Biochemist: The target is a tRNA-binding arm domain protein of the valyl-tRNA synthetase type, from the Terrabacteria group, and the binder is a nanobody.

Target sequence: MLFMDRAELERELDRLKEELEDIKLERYFMLEKTSIHVPGHLRNKYDKEIGKIENRIEKVETELSLLL

Starting nanobody: QVQLVESGGGLVQAGDSLRLSCAASGRRSFAGNMGWFRQALGKEREFVAVIFRVFGVTYYTDSVKGRFTISRDNAKNTVYLQMNSLKPEDTAVYYCARVSGNYYGDVLKSSAYAYWGQGTQVTVSS

A model of the two together, with the target as the first chain:
């Protein structure tokens, strides 16, 4: 068995969900609170990183679903 | 369950520098979005600075811009506040804090922060 156990996967999932919340708050601050002009490359930078975190969450959720 | 421990406070003279440290520990081995607040005697706790986790964006209250620098060392789970050109008005207890995952929280408000250190005293004499 090369996979993390259920408890380790659940802790990793919690960590990833917290990271997702952290970057969404950072995005909100940068795009909404500090500028009246929203540069397209800045918005794209955040959206790409959020997508990476979401993809990692999906992978961990898939691994959890495969443990029986 | 994050535990935060501030250090580096002390008594200094106007114009001096100090560096505060905030070590994060507990079941989580990394710091999230982190802030520094301060509370002078008889006043409300006020925002000083924030550093964000993912891209390291920083923001400062106007009275410290150009003098204070917030930074982080993720390998040590530690956030720093470098305080240069200190003034008597900077005298306060300094607290580090970690933002909860609250998407709608205003990070300039103390209510956005779920975890707090016990504080370290900074006293600046003229």
């Amino acid at each position: 068995m090369l996979f993390m156990d259920r408890a380790e996967l659940e802790r990793e999932l919690d960590r990833l969900k917290e990271e997702l919340e952290d970057i969404k708050l950072e995005r909100y601050f940068m795009l909404e609170k500090t500028s009246i002009h929203v540069p397209g490359h800045l918005r794209n930078k955040y959206d790409k990183e959020i997508g990476k975190i979401e993809n990692r969450i999906e992978k961990v959720e898939t691994e959890l679903s495969l443990l029986l | 369950q994050v535990q935060l421990v501030e250090s580096g406070g002390g008594l200094v003279q106007a114009g001096d520098s100090l560096r505060l440290s905030c070590a994060a520990s507990g079941r989580r081995s990394f710091a999230g979005n982190m802030g520094w607040f301060r509370q002078a005697l008889g006043k409300e706790r006020e925002f000083v600075a924030v550093i964000f986790r993912v891209f390291g964006v920083t923001y400062y209250t106007d009275s410290v811009k150009g003098r204070f620098t917030i930074s982080r060392d993720n390998a040590k789970n530690t956030v720093y506040l470098q305080m240069n050109s200190l003034k008597p008005e900077d005298t306060a207890v300094y607290y580090c804090a970690r933002v909860s995952g609250n998407y709608y929280g205003d990070v300039l408000k103390s209510s956005a922060y779920a975890y707090w250190g016990q504080g370290t005293q900074v006293t600046v004499s003229s």

How does the starting design sit?

Structural biologist: Against a helical surface, mostly through CDR2. Numbering runs sequentially along each chain, with no antibody scheme. The nanobody's F52, Y59 and V107 gather around the target's F29, while its V54, F55 and V57 cover the target's I23, Y46 and M30, respectively. Its R53 and R98 form salt bridges with the target's D22 and E18. Every structure and binding change here comes from a prediction model, and none is measured in a lab.

Biochemist: Take F52L, in CDR2. The phenylalanine lies against the target's L25, E26 and F29. What happens with leucine?

Structural biologist: Predicted affinity decreases sharply. The model cannot place this mutant reliably, so there are no new contacts to read. Leucine is still hydrophobic, which suggests that the patch needs the size or flat face of the ring.

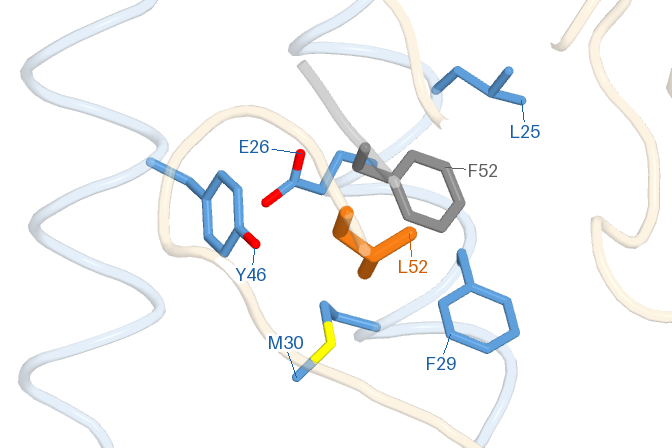
F52L near the target's L25, E26 and F29, with the old side chain gray, the new one orange and target residues blue. These views use one predicted model apiece and draw its polar contacts as dashes; the description keeps to bonds found in a majority of the models.

Biochemist: What about L108T, in CDR3, where the leucine has no consistent contact with the target?

Structural biologist: Predicted binding is essentially unchanged. Threonine finds no lasting partner either, so the swap probably has little to disturb. The starting sequence remains our working design, the best so far, on which each mutant is built.

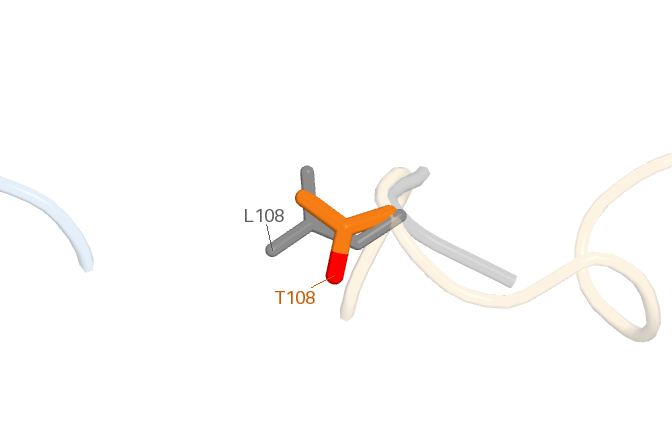
L108T, with no target residue near enough to draw.

Biochemist: R53Y/F55L changes CDR2 twice. The arginine touches the target's E19 and pairs with D22, close to the like-charged R15. The phenylalanine touches the target's E26, K45, Y46 and E49.

Structural biologist: This mutant is predicted to bind worse. Tyrosine stays against E19 but loses the salt bridge, and leucine no longer reaches E49. Either loss could matter.

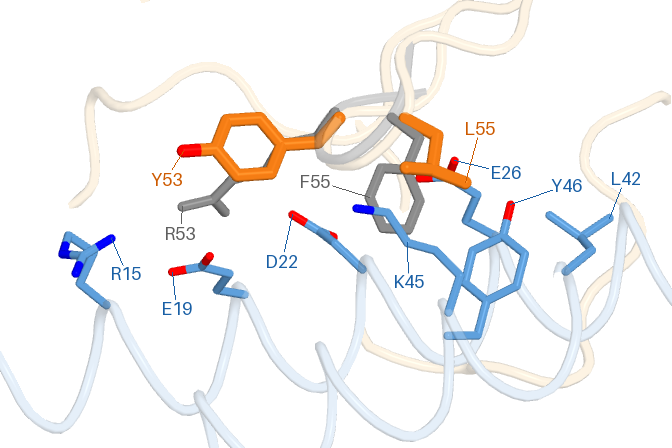
R53Y/F55L, with the target's E19, D22, E26, K45 and Y46.

Biochemist: And R53K/R98H? Those arginines pair with the target's D22 and E18, the second from CDR3.

Structural biologist: It is less likely to bind, by the model. Lysine keeps the D22 bridge and adds a backbone hydrogen bond with the target's E26, but histidine, shorter and mostly neutral, lets go of E18. The nanobody shifts, and its N33 leaves D22. Losing a charge pair may be responsible, though the swaps cannot be separated.

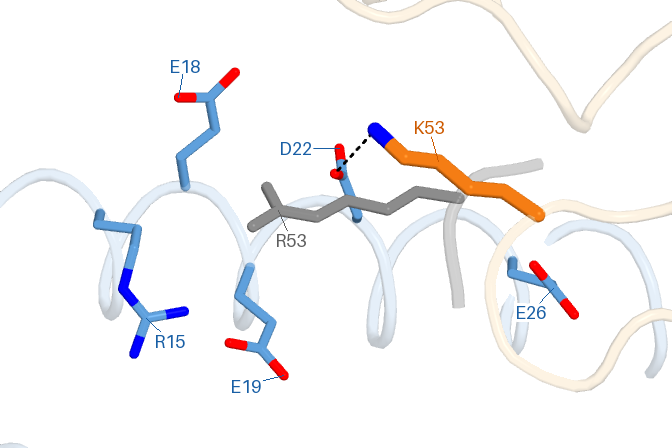
R53K, with the target's R15, E18, E19, D22 and E26.

Biochemist: What does F55L do alone, replacing that ring against the target's E26, K45, Y46 and E49?

Structural biologist: Predicted affinity decreases. The backbone hydrogen bond with E26 survives, as does contact with K45 and Y46, but E49 is again out of reach. The larger ring probably covers this surface more fully. This swap could also account for the R53Y/F55L result, leaving that tyrosine's effect uncertain.

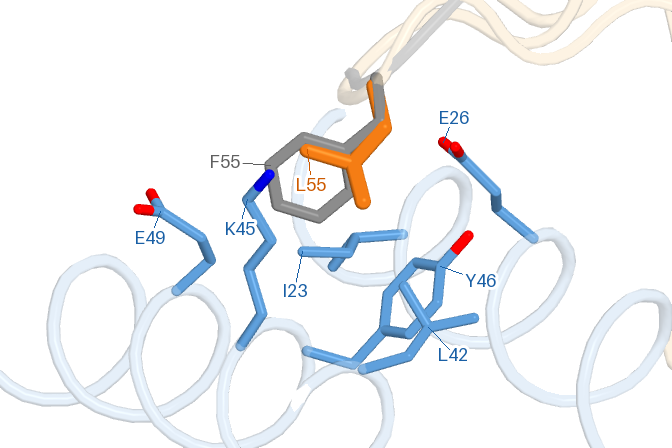
F55L, with the target's E26, K45, Y46 and E49.

Biochemist: Consider F52R/V54Y. The nanobody's F52 rests on the target's L25, E26 and F29, while its V54 touches the target's I23 and makes a backbone hydrogen bond with E26.

Structural biologist: The model makes this one far less likely to bind and finds no trustworthy placement for it. A charge may be unwelcome beside L25 and F29, or tyrosine may be too bulky for the valine's space.

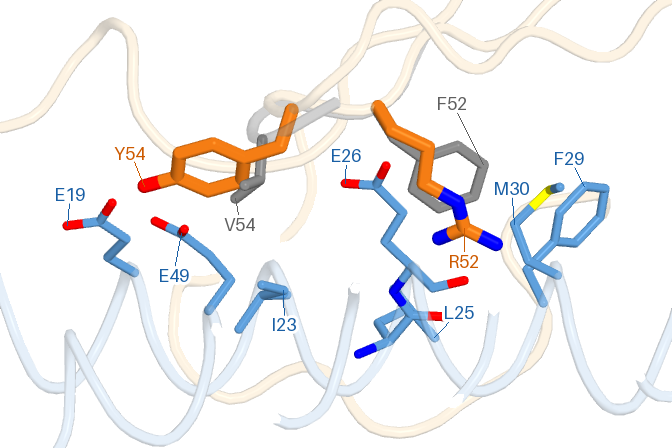
F52R/V54Y laid onto the earlier design's pose, near the target's I23, L25, E26 and F29.

Biochemist: How about F30D/V57S? The nanobody's F30, in CDR1, only grazes the target's E18, and its V57 leans on the target's M30.

Structural biologist: This mutant is predicted to bind better and becomes the working design. Serine stays against M30 and hydrogen bonds to the target's E26 and Y46, while the aspartate has no regular partner. The nanobody's F55 also gains contact with the target's I23, and its L108 with F29. A small hydroxyl satisfying nearby polar groups is a plausible explanation, but neither swap appears alone.

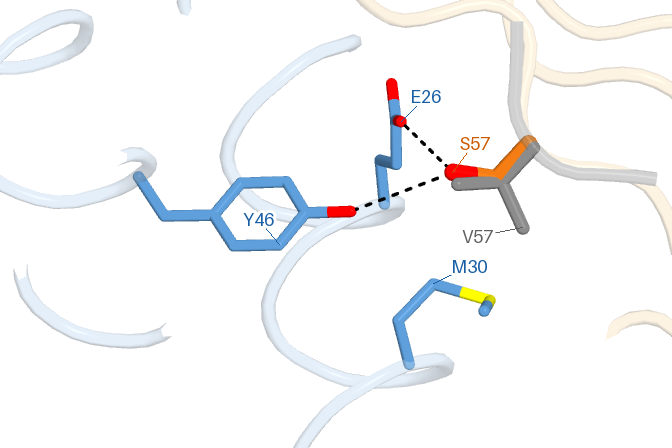
V57S, with the target's E26, M30 and Y46.

Biochemist: V107F puts a ring in CDR3, where valine touches the target's L25 and F29.

Structural biologist: Predicted affinity goes down. The ring touches the same residues, but the nanobody's F52, V99 and Y103 all lose L25, even as its Y104 gains it. The extra bulk seems to displace its neighbors.

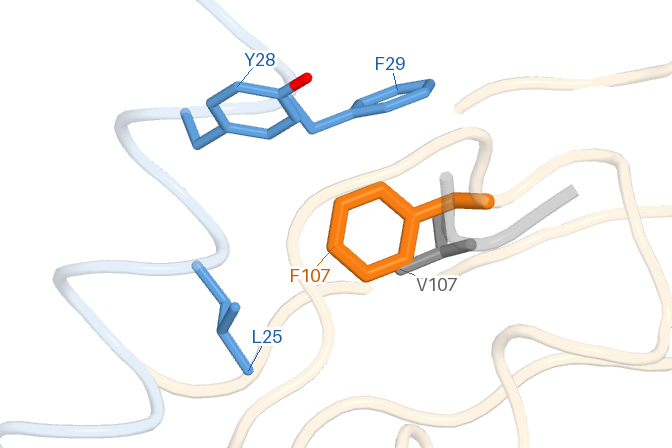
V107F, with the target's L25, Y28 and F29.

Biochemist: And N33V, in CDR1? The asparagine sits against the target's D22 and hydrogen bonds to its backbone.

Structural biologist: By the model, the mutant is less likely to bind. Valine touches D22 and also the target's L25, but its side chain cannot hydrogen bond. The added hydrophobic contact apparently does not make up for that.

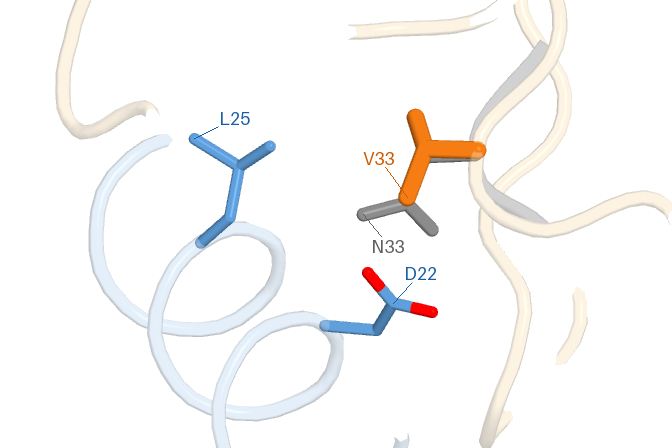
N33V, with the target's D22 and L25.

Biochemist: What about R53I, where the arginine touches the target's E19 and bridges to D22?

Structural biologist: It is predicted to bind much worse. Isoleucine makes only a backbone hydrogen bond with the target's E26, and neighboring contacts rearrange, with the nanobody's N33 no longer nestled against D22 and its F52 leaving L25. A branched hydrocarbon is probably a poor match for this acidic spot.

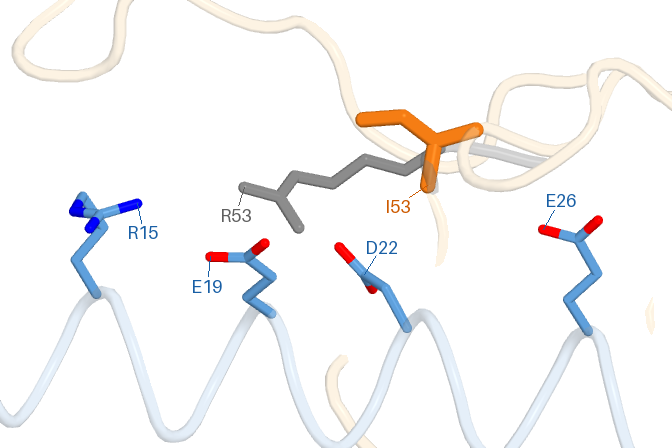
R53I, with the target's R15, E19, D22 and E26.

Biochemist: Y103M/V107L changes two CDR3 residues. Both touch the target's L25, and the valine also meets F29.

Structural biologist: Predicted affinity decreases here. Methionine lies against the target's E21 and K24 instead. Leucine keeps the valine's partners, but the nanobody's F52 and V99 lose L25. That resembles the crowding suspected with V107F, although losing the tyrosine may contribute too.

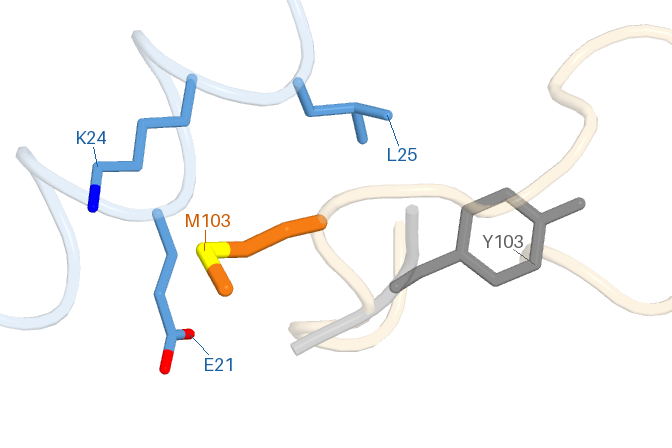
Y103M, with the target's E21, K24 and L25.

Biochemist: Take N33E/Y59F. The asparagine bonds to the backbone of the target's D22, and the CDR2 tyrosine touches the target's F29 and T34.

Structural biologist: The predicted loss of affinity is large. Phenylalanine keeps the tyrosine's contacts, whereas glutamate gives up the hydrogen bond and puts negative charge beside D22. The nanobody's R53 also loses the target's E19. Repulsion is the likelier cause, though the missing tyrosine hydroxyl cannot be ruled out.

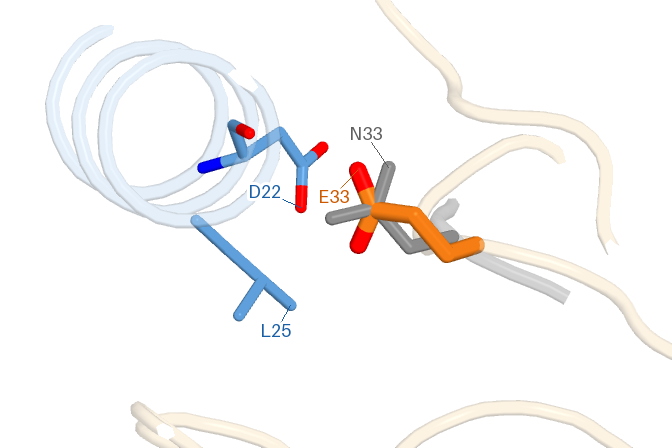
N33E, with the target's D22 and L25.

Biochemist: And V99F/L108A, in CDR3? In the working design, the valine touches the target's L25 and the leucine its F29.

Structural biologist: This pair is predicted to bind worse. Phenylalanine still meets L25, but alanine falls short of F29. Lost coverage or added bulk could explain it. The neutral L108T result cannot settle this, because the leucine has no such contact in the starting design.

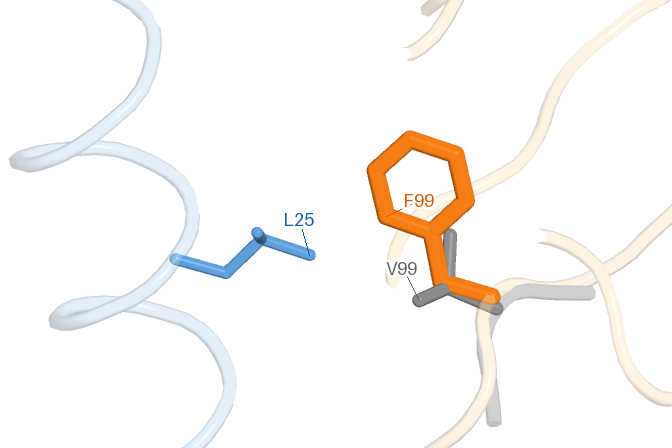
V99F, with the target's L25.

Biochemist: What does R53L do, with leucine replacing the arginine at the target's E19 and D22?

Structural biologist: That mutant is much less likely to bind, by the model. Leucine just brushes the target's D22 and E26, and a new salt bridge from the nanobody's D106 to the target's K33 does not compensate. As with isoleucine, it seems to lack both the reach and the charge this spot favors.

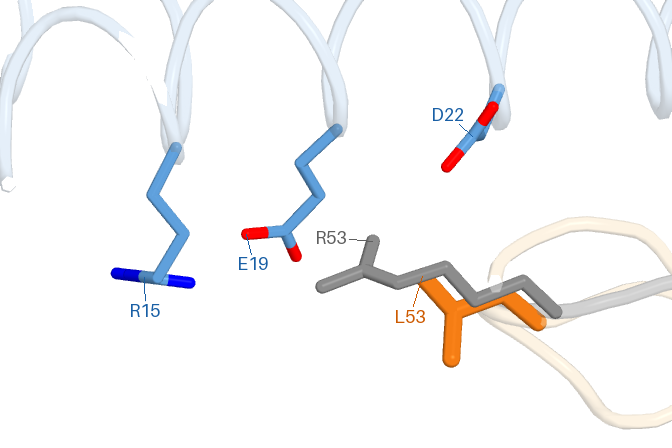
R53L, with the target's R15, E19 and D22.

Biochemist: Consider F52Y/S57T. The phenylalanine covers the target's L25, E26 and F29, and the serine touches the target's M30 while bonding to E26 and Y46.

Structural biologist: Predicted affinity falls steeply, and the model settles on no dependable arrangement. An added hydroxyl or methyl may be too much in a tight fit. Position 52 is the stronger suspect, given F52L and the similar size of threonine to the original V57, but this pair cannot prove it.

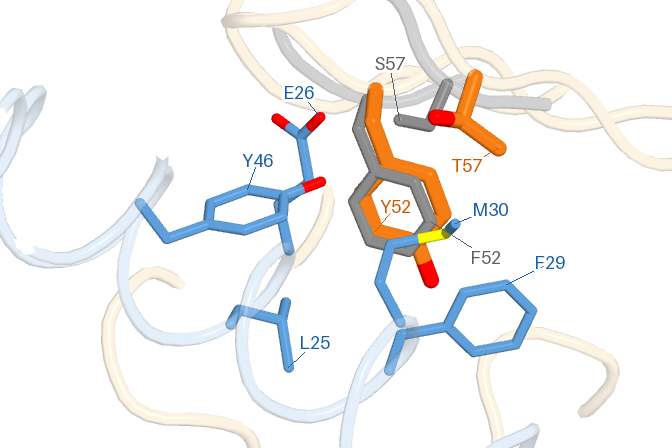
F52Y/S57T, with the target's L25, E26, F29, M30 and Y46.

Biochemist: How does V107M fare, with a flexible chain replacing the valine against the target's L25 and F29?

Structural biologist: It is predicted to bind worse. Methionine keeps both contacts, but the nanobody's F52 and Y103 lose L25. Every larger residue tried here comes with F52 leaving L25, which suggests that valine fits by leaving its neighbors room.

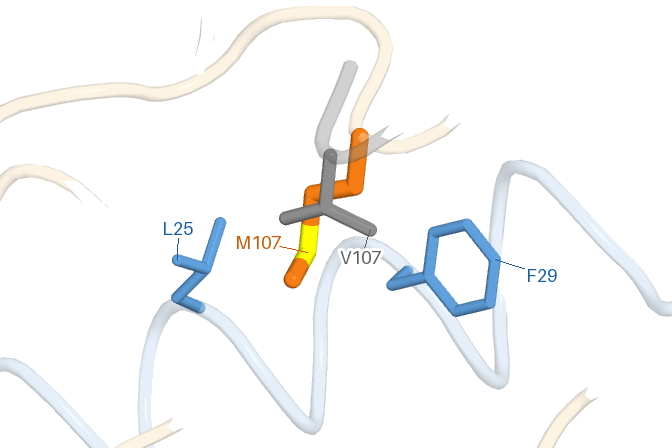
V107M, with the target's L25 and F29.

Biochemist: What about G101R, in CDR3, where glycine only skims the target's E21?

Structural biologist: Predicted affinity increases, and this becomes the working design. Arginine forms salt bridges with the target's D14 and E21 and lies along E18. The nanobody's R28 also pairs with D14, though its V99 loses the target's L25. A long, positive side chain probably exploits acidic groups that glycine cannot reach.

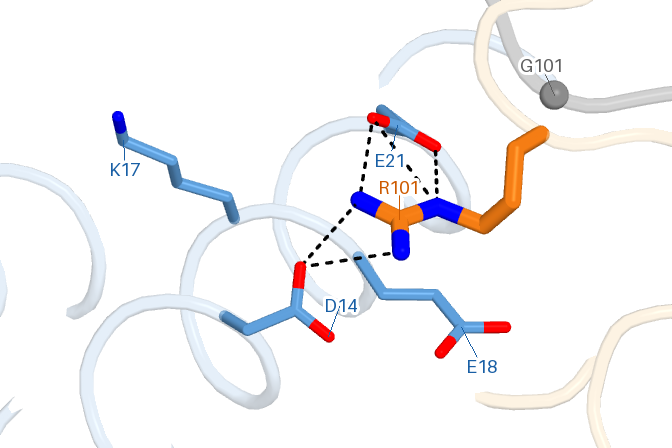
G101R, with the target's D14, K17, E18 and E21.

Biochemist: Which design comes out best overall?

Structural biologist: The one carrying F30D/V57S/G101R. It is predicted to bind far better than the start, and the model is confident in its interface.

Final nanobody: QVQLVESGGGLVQAGDSLRLSCAASGRRSDAGNMGWFRQALGKEREFVAVIFRVFGSTYYTDSVKGRFTISRDNAKNTVYLQMNSLKPEDTAVYYCARVSRNYYGDVLKSSAYAYWGQGTQVTVSS

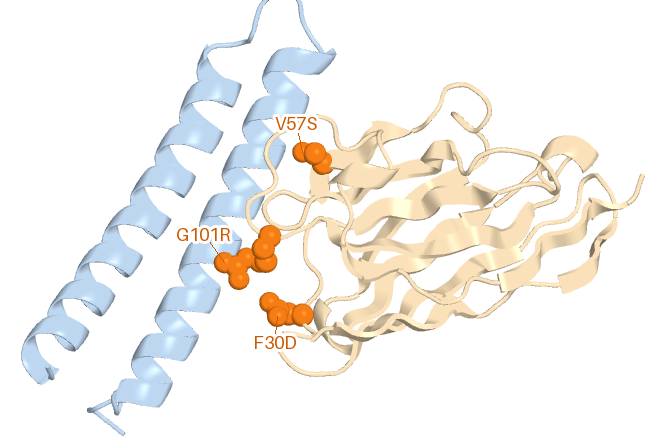
The whole final complex, with the target pale blue, the nanobody pale orange and side chains that differ from the start as orange spheres.

Biochemist: So what does this target want from a binder?

Structural biologist: The predictions favor positive charge along its acidic stretch, and closely fitted hydrophobic residues over its L25 and F29. The nanobody's R53 pairs with the target's D22, and its R28, R98 and R101 serve the target's D14, E18 and E21 between them. The hydrophobic patch suits phenylalanine at binder position 52 and a compact valine at 107, with Y59, Y103 and L108 around them.

They also favor the binder's F55 ring across the target's K45, Y46 and E49, and its N33 bonding to the backbone of the target's D22. Serine at binder position 57 bonds to the target's E26, though it shares its credit with F30D.

In the binder, they argue against replacing F52, shrinking F55, enlarging V107, putting aliphatic residues at 53 or losing the hydrogen bond at 33, probably most of all when that brings negative charge next to the target's D22.